# Substitutions in a nanobody against TusA

The target was the bacterial sulfurtransferase TusA: MKQLELDARRLLCPLPVIKTQNKVAELSSGDLLKVICTDPGALSDIPAWARIHGHQIVESVEEGDEITITVRVGA

The starting nanobody, numbered sequentially along the chain, was: EVQLVESGGGLVQPGGSLRLSCTTSTSMYIVKDMGWYRQAPGKQRELVASIDRGLNAVYADSMKGRFTISRDNARNTVFLEMNNLTTEDTAVYYCNAYVAVTKRRSLSYWGQGTQVTVSS

Co-folded model of the target and the binder:
């Protein structure tokens, strides 16, 4: 099980979710990806994308202008 | 701490039906998404169905037409209606909920799982 970070700060929709999808394609089931964003649209886009593709959102946290969304890669 | 309690699993013959329930200890008003995943022996956990606040459902391709997810916000419960079951549906079924635990933080919670066994 790997735990990785992806910096998607200062990117606007749909770029954070596109970068997340591309990174997850390199990962295996059970791996964790922490996505760091600043566009509030990511709070909607990334969880919706994860549902459709069978991934699981572990957590989302907003601090200041930064948003961190943790994704567990599904099968 | 949010707790999820699954029920409704059991032994059923091929072609049979089951209804799974998952009740949360929190208000469904703060539950963003709920869904069902399953894990058969020797396989990875896979999505079965998920439903959001707006009642938009997503199903894995192999479950389309046979399974229906619904949520009853007044009862803090999500349901999975499973019809035309086959031995391939034998697995432990897990409830998942993605919950807005504070204004700035959301977390996912898992139930303990309920066994579904399809056997003649």
């Amino acid at each position: 099980m790997k735990q990785l970070e992806l910096d998607a700060r200062r990117l606007l929709c749909p770029l954070p979710v596109i970068k997340t999808q591309n990174k997850v394609a390199e990962l295996s089931s059970g791996d964790l990806l922490k996505v760091i964003c600043t566009d509030p649209g990511a709070l909607s886009d990334i969880p919706a994308w994860a549902r459709i593709h069978g991934h699981q959102i572990v957590e989302s946290v907003e601090e200041g202008d930064e948003i961190t969304i943790t994704v567990r890669v599904g099968a | 701490e949010v707790q999820l309690v699954e029920s409704g699993g059991g032994l059923v013959q091929p072609g049979g039906s089951l209804r799974l329930s998952c009740t949360t200890s929190t208000s469904m008003y703060i539950v963003k998404d709920m869904g069902w995943y399953r894990q058969a022996p020797g396989k990875q956990r896979e999505l079965v169905a998920s439903i959001d606040r707006g009642l938009n459902a997503v199903y894995a391709d192999s479950m389309k037409g046979r399974f229906t997810i619904s949520r009853d916000n007044a009862r803090n419960t999500v349901f999975l209606e499973m019809n035309n079951l086959t031995t391939e549906d034998t697995a432990v079924y897990y409830c998942n909920a993605y919950v807005a635990v504070t204004k700035r933080r959301s977390l996912s919670y898992w139930g303990q799982g309920t066994q579904v066994t399809v056997s003649s």

All structures and binding outcomes here were predicted by computation, and none was measured.

## CDR1, CDR2 and the target helix

The first variant changed aspartate 33 to glutamate and lysine 103 to glycine, which left the nanobody a much weaker predicted binder. Asp33 in CDR1 had formed a salt bridge with Arg51 on a target helix, while Lys103 in CDR3 had only grazed target Glu62. The variant could not be placed reliably on TusA. Glutamate may have carried the charge too far out, or glycine may have loosened CDR3. The starting design remained the current lead.

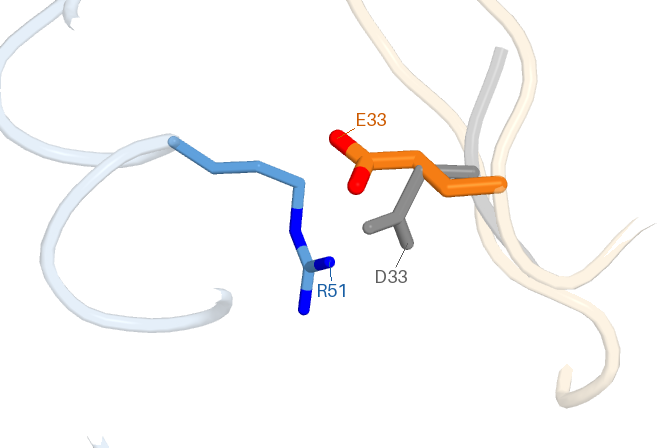
Aspartate 33 to glutamate beside target Arg51, with the old side chain gray, the new one orange and the target blue. Only one of the repeated predictions is pictured each time, with dashes for its possible hydrogen bonds; the text follows the consensus of the predictions, so the two can differ.

The next variant combined isoleucine 30 to lysine, serine 50 to leucine, leucine 55 to glycine and asparagine 56 to serine; the computed verdict was beneficial. In CDR2, Leu50 rested against target Arg51 where serine had hydrogen-bonded to it. Position 56 kept its backbone hydrogen bond to that arginine, positions 30 and 55 still had no consistent contact, and binder Val58 lost its packing against target Ile52. These contacts did not clearly explain the gain. All four substitutions passed into the current lead.

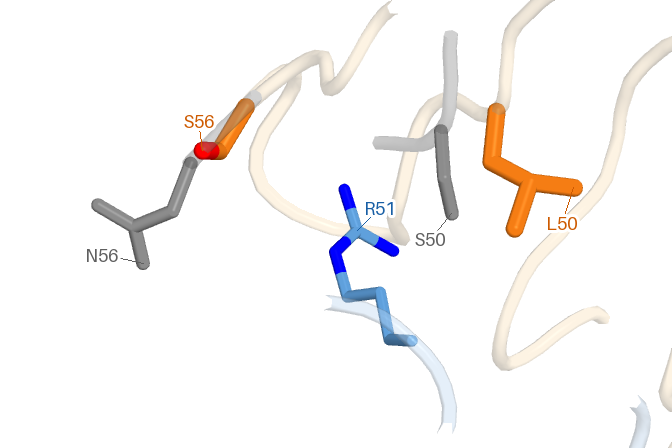
Serine 50 to leucine and asparagine 56 to serine, with target Arg51.

## CDR3 on the target strand, and the loops around the helix

Relative to the current lead, changing arginine 104 to asparagine, serine 106 to valine and serine 108 to tyrosine made the predicted interaction far weaker. These CDR3 residues had paired backbone to backbone with Glu62, Ser60 and Val58, respectively, of a target strand. Such pairing needs the chains to lie close together, so bulkier replacements for the serines may have held them apart. No dependable binding arrangement emerged, and the variant was dropped.

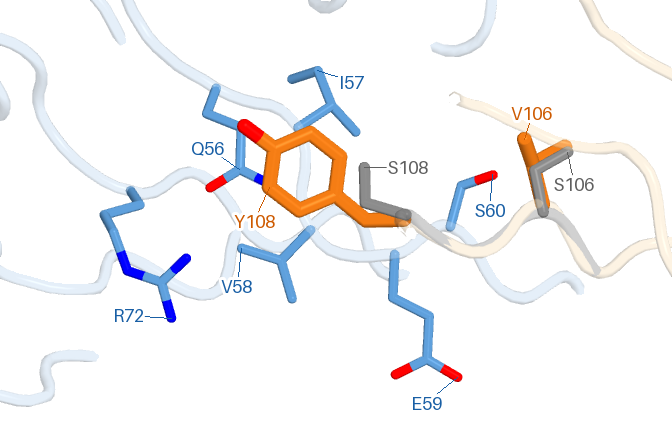
Serine 108 to tyrosine and serine 106 to valine, overlaid on the earlier pose along target Gln56 to Ser60.

Changing aspartate 33 to isoleucine, leucine 50 back to serine and leucine 107 to valine produced a stronger predicted binder, which became the current lead. Ile33 traded the salt bridge with target Arg51 for packing, while Ser50 lay against that arginine and made hydrogen bonds to it, including through backbone. Arginine offers a hydrocarbon stem as well as a charged tip, so a mix of nonpolar and polar neighbors plausibly suited it. In CDR3, Val107 only brushed target Val58 and Glu59, where leucine had packed against the glutamate. No single substitution could be credited.

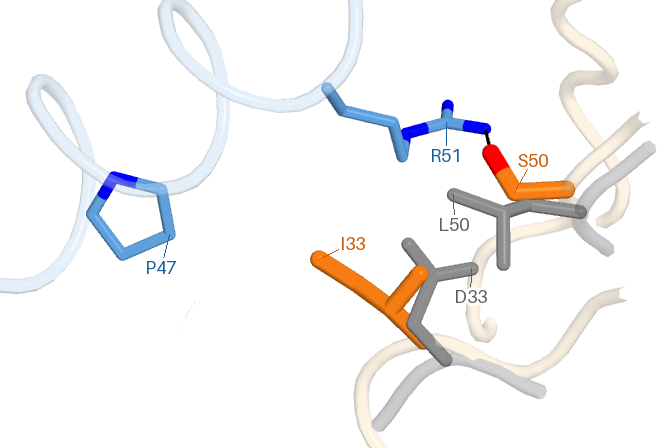
Leucine 50 to serine and aspartate 33 to isoleucine, with target Pro47 and Arg51.

For serine 50 to glutamine, arginine 105 to lysine and serine 108 to isoleucine, the predicted verdict was strongly detrimental. Ser50 had hydrogen-bonded to target Arg51, and Arg105 had formed a salt bridge with target Glu59 while leaning on target Val61. Ser108 had supplemented its strand pairing with hydrogen bonds to the target's Gln56 and Ile57 backbone. Isoleucine has no hydroxyl to offer there, but without a trustworthy model of the new complex, that was only one possible cause. The current lead stood.

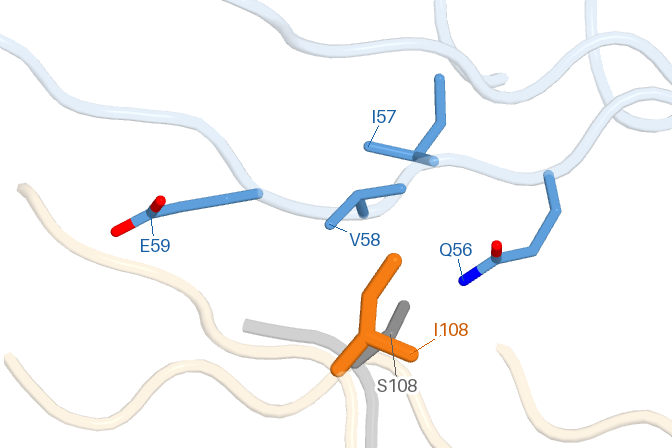
Serine 108 to isoleucine, superimposed on the earlier pose beside target Gln56 to Glu59.

Compared with the current lead, tyrosine 29 to arginine with alanine 57 to proline made the modelled interaction stronger, and both were carried forward. Position 29 in CDR1 had no lasting target contact in either form, and position 57 in CDR2 stayed at the fringe of target Arg51. The contacts therefore offered no explanation. Proline restricts the backbone and might have steadied CDR2, though its effect was not separated from that of Arg29.

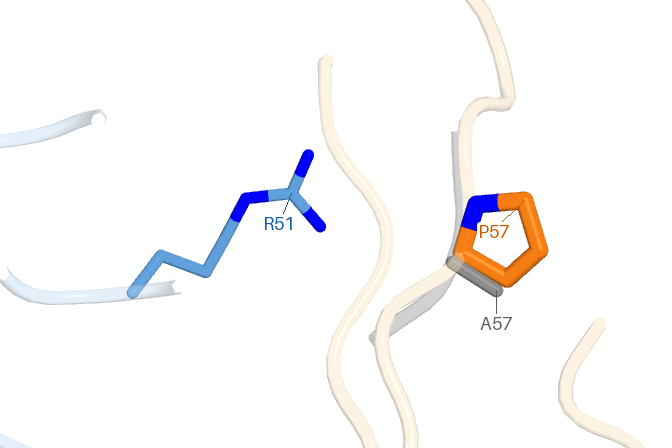
Alanine 57 to proline, near target Arg51.

Together, lysine 30 to isoleucine, aspartate 52 to serine, tyrosine 98 to phenylalanine and valine 99 to alanine left a far weaker predicted binder, and none was kept. In CDR2, Ser52 lost the salt bridge and packing that aspartate had made with target Arg51. In CDR3, Tyr98 had packed against target Pro47 and Ile57 and hydrogen-bonded to target Ser60. Phenylalanine, lacking the hydroxyl, lost that bond and lay against target Ile57 and Glu59.

Positions 30 and 99 made no stable contact before or after. Elsewhere, binder Leu47 no longer packed against target Gly54, and binder Ser50 lost its backbone hydrogen bond with target Arg51, suggesting a wider loosening.

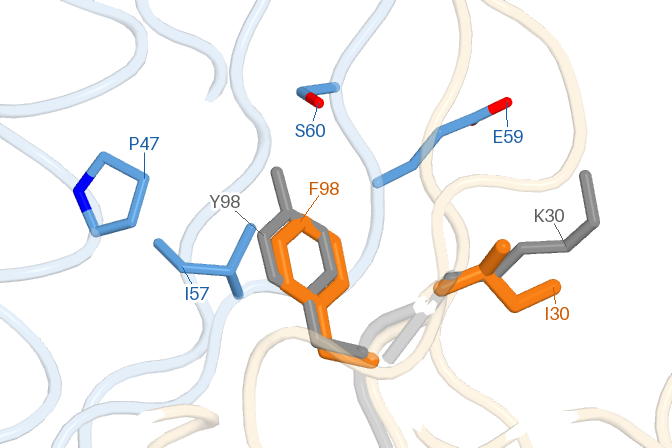
Tyrosine 98 to phenylalanine and lysine 30 to isoleucine, with target Pro47, Ile57, Glu59 and Ser60.

Next came glycine 55 to leucine, serine 56 to asparagine and valine 107 to isoleucine; the computed effect was inconsequential, so the current lead stayed. Position 55 remained without a steady partner, and position 107 still skimmed target Val58 and Glu59. Asn56 preserved the backbone hydrogen bond to target Arg51, which suggested that either small polar residue could serve there.

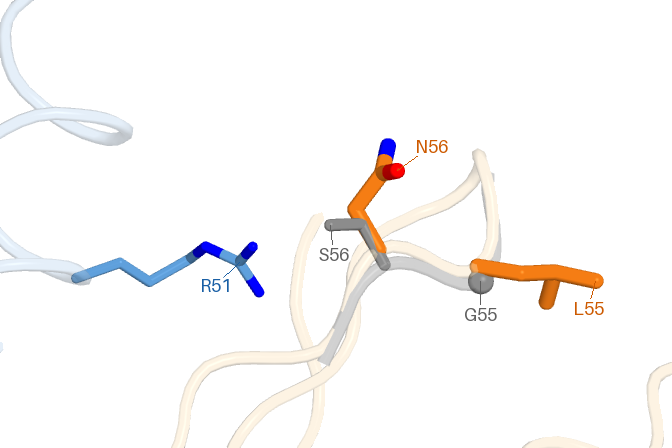
Serine 56 to asparagine and glycine 55 to leucine, with target Arg51.

Against the current lead, isoleucine 51 to leucine, proline 57 to isoleucine and lysine 103 to leucine made the predicted interaction weaker. Both before and after, binder positions 51 and 57 had only glancing contact with target Arg51, as did position 103 with target Glu62. The contacts did not account for the decline, although altered loop shape or stiffness might have. The variant was set aside.

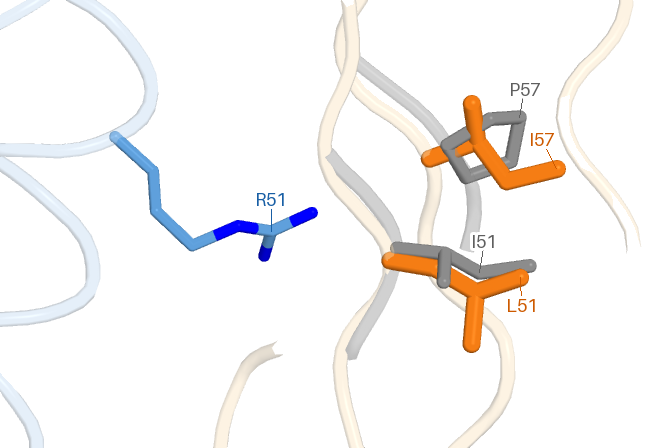
Binder isoleucine 51 to leucine and proline 57 to isoleucine, near target Arg51.

## The surface spanning helix and strand

Changing proline 57 to glutamine, valine 58 to glutamate, tyrosine 98 to glutamate and lysine 103 to histidine left the nanobody a much weaker binder in the prediction. Positions 57 and 103 had been peripheral, but binder Val58 had packed against target Arg51 and Ile52 in the current lead, and Tyr98 had covered target Pro47 and Ile57. Burying carboxylates against largely nonpolar surfaces is costly, which may explain why no convincing complex was found. Nothing was carried forward.

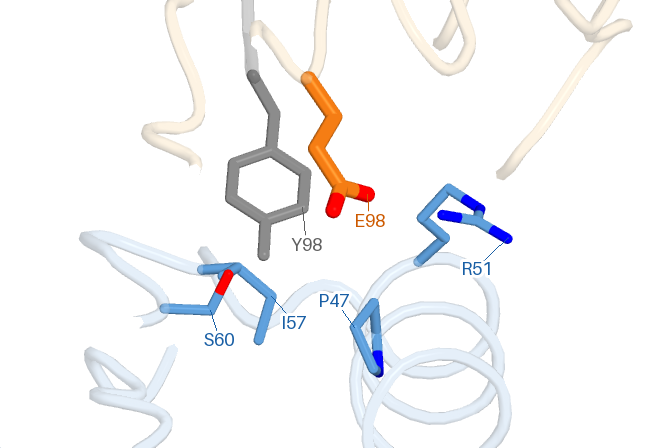
Tyrosine 98 to glutamate, among target Pro47, Arg51, Ile57 and Ser60.

The variant with isoleucine 33 to valine, asparagine 96 to glutamine and serine 108 to threonine was predicted to be strongly detrimental and was discarded. Val33 still packed against target Arg51, while position 96 in CDR3 lost its faint contact with target Gln56. Thr108 kept the strand pairing but lost the hydrogen bond to that same glutamine. New packing of binder Arg105 and Val107 against target Glu59 did not compensate. A poorer fit around target Gln56 was a plausible cause, though the contact changes looked modest for so large a drop.

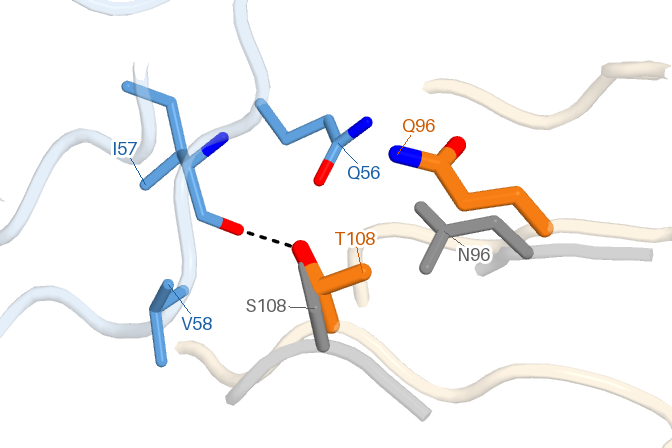
Serine 108 to threonine and asparagine 96 to glutamine, with target Gln56, Ile57 and Val58.

Relative to the current lead, serine 56 to arginine, tyrosine 98 to phenylalanine, valine 107 to arginine and serine 108 to aspartate made the computed interaction far weaker. The nanobody shifted on TusA. Asp108 abandoned the strand for a salt bridge with target Arg51, which lost its contacts with binder Ile33 and position 56. Phe98 made only light contacts, and framework packing against target Gly54 and Gln56 disappeared.

Binder Arg107 and Lys32 gained salt bridges to target Glu59 and Glu62, respectively. The new charge pairs apparently could not replace the original fit, and the current lead was unchanged.

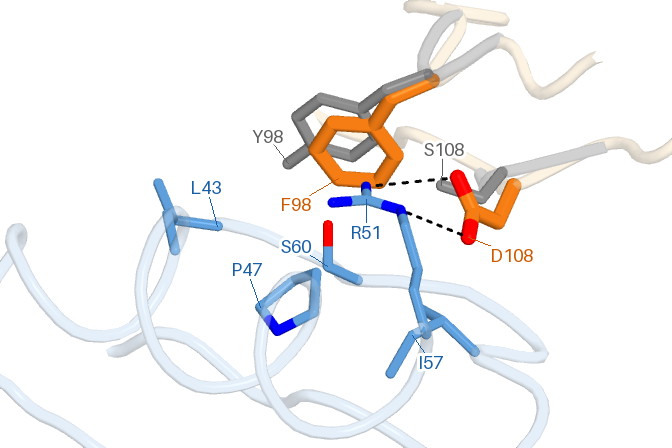
Tyrosine 98 to phenylalanine and serine 108 to aspartate, with the old binder overlaid on the new pose near target Leu43, Pro47, Arg51, Ile57 and Ser60.

Valine 58 to tyrosine with serine 108 to tryptophan gave a far weaker predicted binder, which was not kept. Binder Val58 had fitted against the target helix and Ser108 against the strand, so both sites exchanged a compact side chain for a large aromatic one. Crowding at either was a reasonable guess, but the variant's placement was too uncertain to tell.

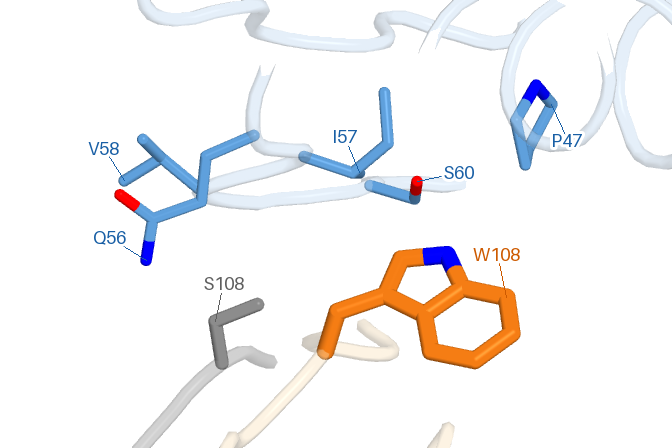
Serine 108 to tryptophan, with target Pro47, Gln56, Ile57, Val58 and Ser60.

Aspartate 52 to serine and tyrosine 98 to phenylalanine then appeared as a pair; the computed verdict was strongly detrimental. As before, Ser52 lost the salt bridge to target Arg51, and Phe98 gave up target Pro47 and Ser60 while packing against target Ile57 and Glu59. This pair was thus enough for a large predicted loss without the earlier substitutions at 30 and 99. The missing charge and the missing hydroxyl could not be weighed separately, and the current lead kept both groups.

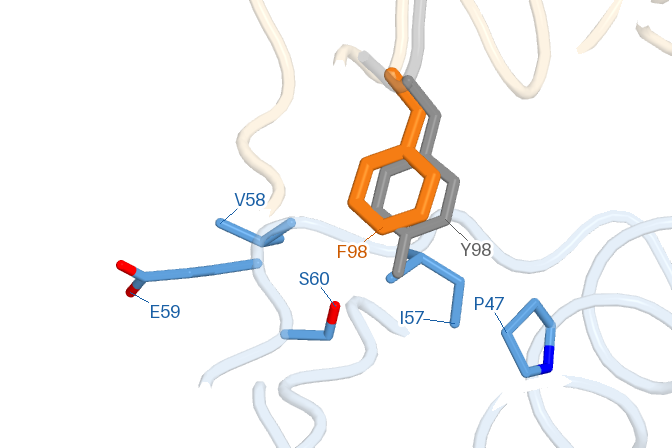
Tyrosine 98 to phenylalanine, beside target Pro47 and Ile57 to Ser60.

Compared with the current lead, tyrosine 98 to aspartate and serine 108 to leucine made the expected interaction much weaker. Aspartate removed the ring that had lain against target Pro47 and Ile57, and leucine put nonpolar bulk where serine had hydrogen-bonded to the strand. CDR3 may have lost support at both sites. The variant had no well-defined position on TusA and went no further.

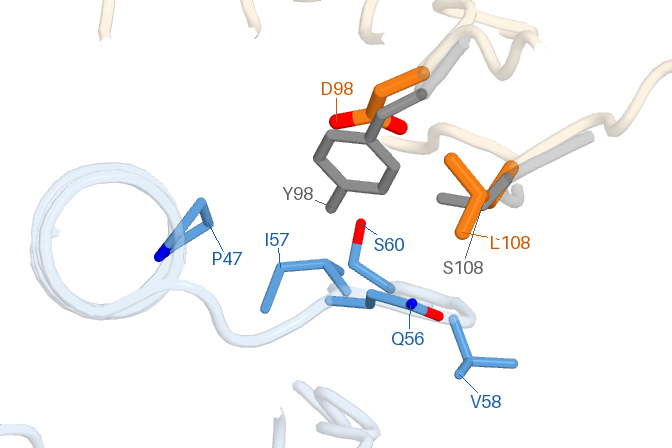
Serine 108 to leucine and tyrosine 98 to aspartate, with target Pro47, Gln56, Ile57, Val58 and Ser60.

Changing valine 58 to glutamine, arginine 105 to glutamine and serine 106 to lysine left a much weaker modelled binder. Gln58 brought a polar group to the site facing target Arg51 and Ile52, Gln105 lacked the charge that had paired with target Glu59, and Lys106 added a long side chain opposite target Ser60. With no reliable complex to inspect, any of these could have been responsible. The current lead was retained.

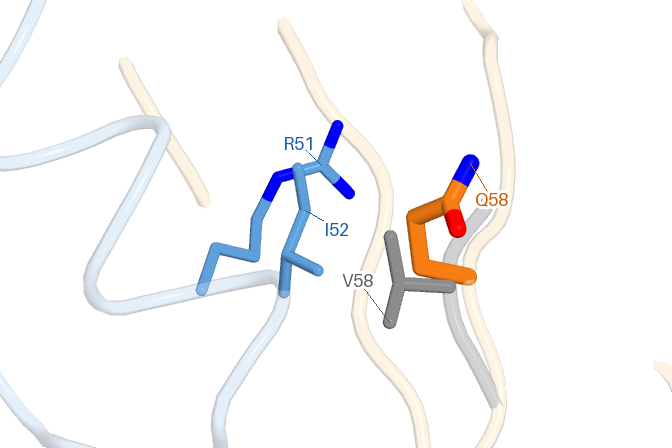
Binder valine 58 to glutamine, laid over the earlier pose beside target Arg51 and Ile52.

For isoleucine 33 to valine, serine 56 to leucine, tyrosine 98 to histidine and serine 106 to isoleucine, the predicted verdict was strongly detrimental. Ile33 and Ser56 had contacted target Arg51, while Tyr98 and Ser106 had both hydrogen-bonded to target Ser60. The shorter histidine may have failed to span tyrosine's site, or isoleucine may have crowded the strand. The variant yielded no credible docking arrangement and was dropped.

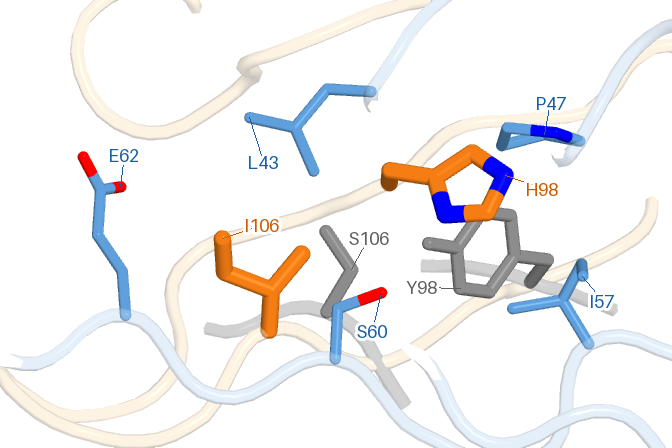
Serine 106 to isoleucine and tyrosine 98 to histidine, with target Leu43, Pro47, Ile57, Ser60 and Glu62.

## The whole interface

The best design overall was the variant that introduced Arg29 and Pro57: EVQLVESGGGLVQPGGSLRLSCTTSTSMRKVKIMGWYRQAPGKQRELVASIDRGGSPVYADSMKGRFTISRDNARNTVFLEMNNLTTEDTAVYYCNAYVAVTKRRSVSYWGQGTQVTVSS

It also differed from the start at Lys30, Ile33, Gly55, Ser56 and Val107. Its predicted binding was far better than that of the starting nanobody, and its interface was modelled with confidence.

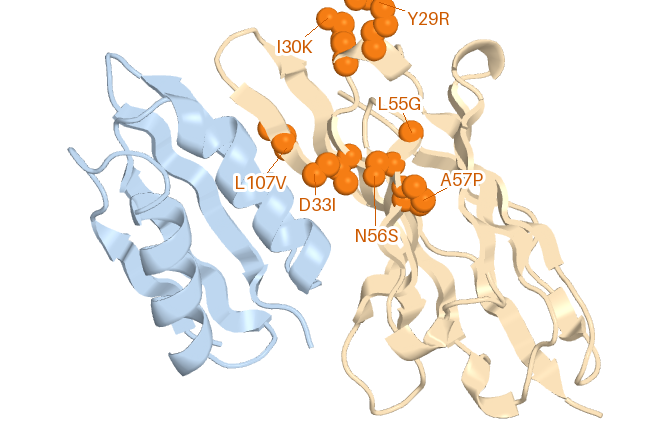
The final complex, with TusA pale blue, the nanobody pale orange and the side chains that differ from the start as orange spheres.

At the helix, the predictions favored surrounding target Arg51 with mixed chemistry: nonpolar packing from binder Ile33 and Val58, a negative charge from Asp52, and hydrogen bonds from small polar residues at 50 and 56. Between helix and strand they favored Tyr98, which offered a ring to target Pro47 and Ile57 and a hydroxyl to target Ser60.

Along the strand, they favored close backbone pairing through binder positions 104, 106 and 108, with small serines at the latter two and Arg105 facing target Glu59. Framework residues completed the surface, with Tyr37 and Trp110 against target Gln56, Leu47 against target Gly54, and Gln44 hydrogen-bonded to target Ser29.

The predictions argued against enlarging Ser106 or Ser108, replacing Tyr98 or Arg105, removing the charge at 52, or putting polar or bulky residues at binder position 58. Each warning came from combined substitutions, so the blame on any one position remained an inference. The clearest room for variation was at binder positions 55, 56 and 107, where leucine, asparagine and isoleucine together left predicted binding about the same.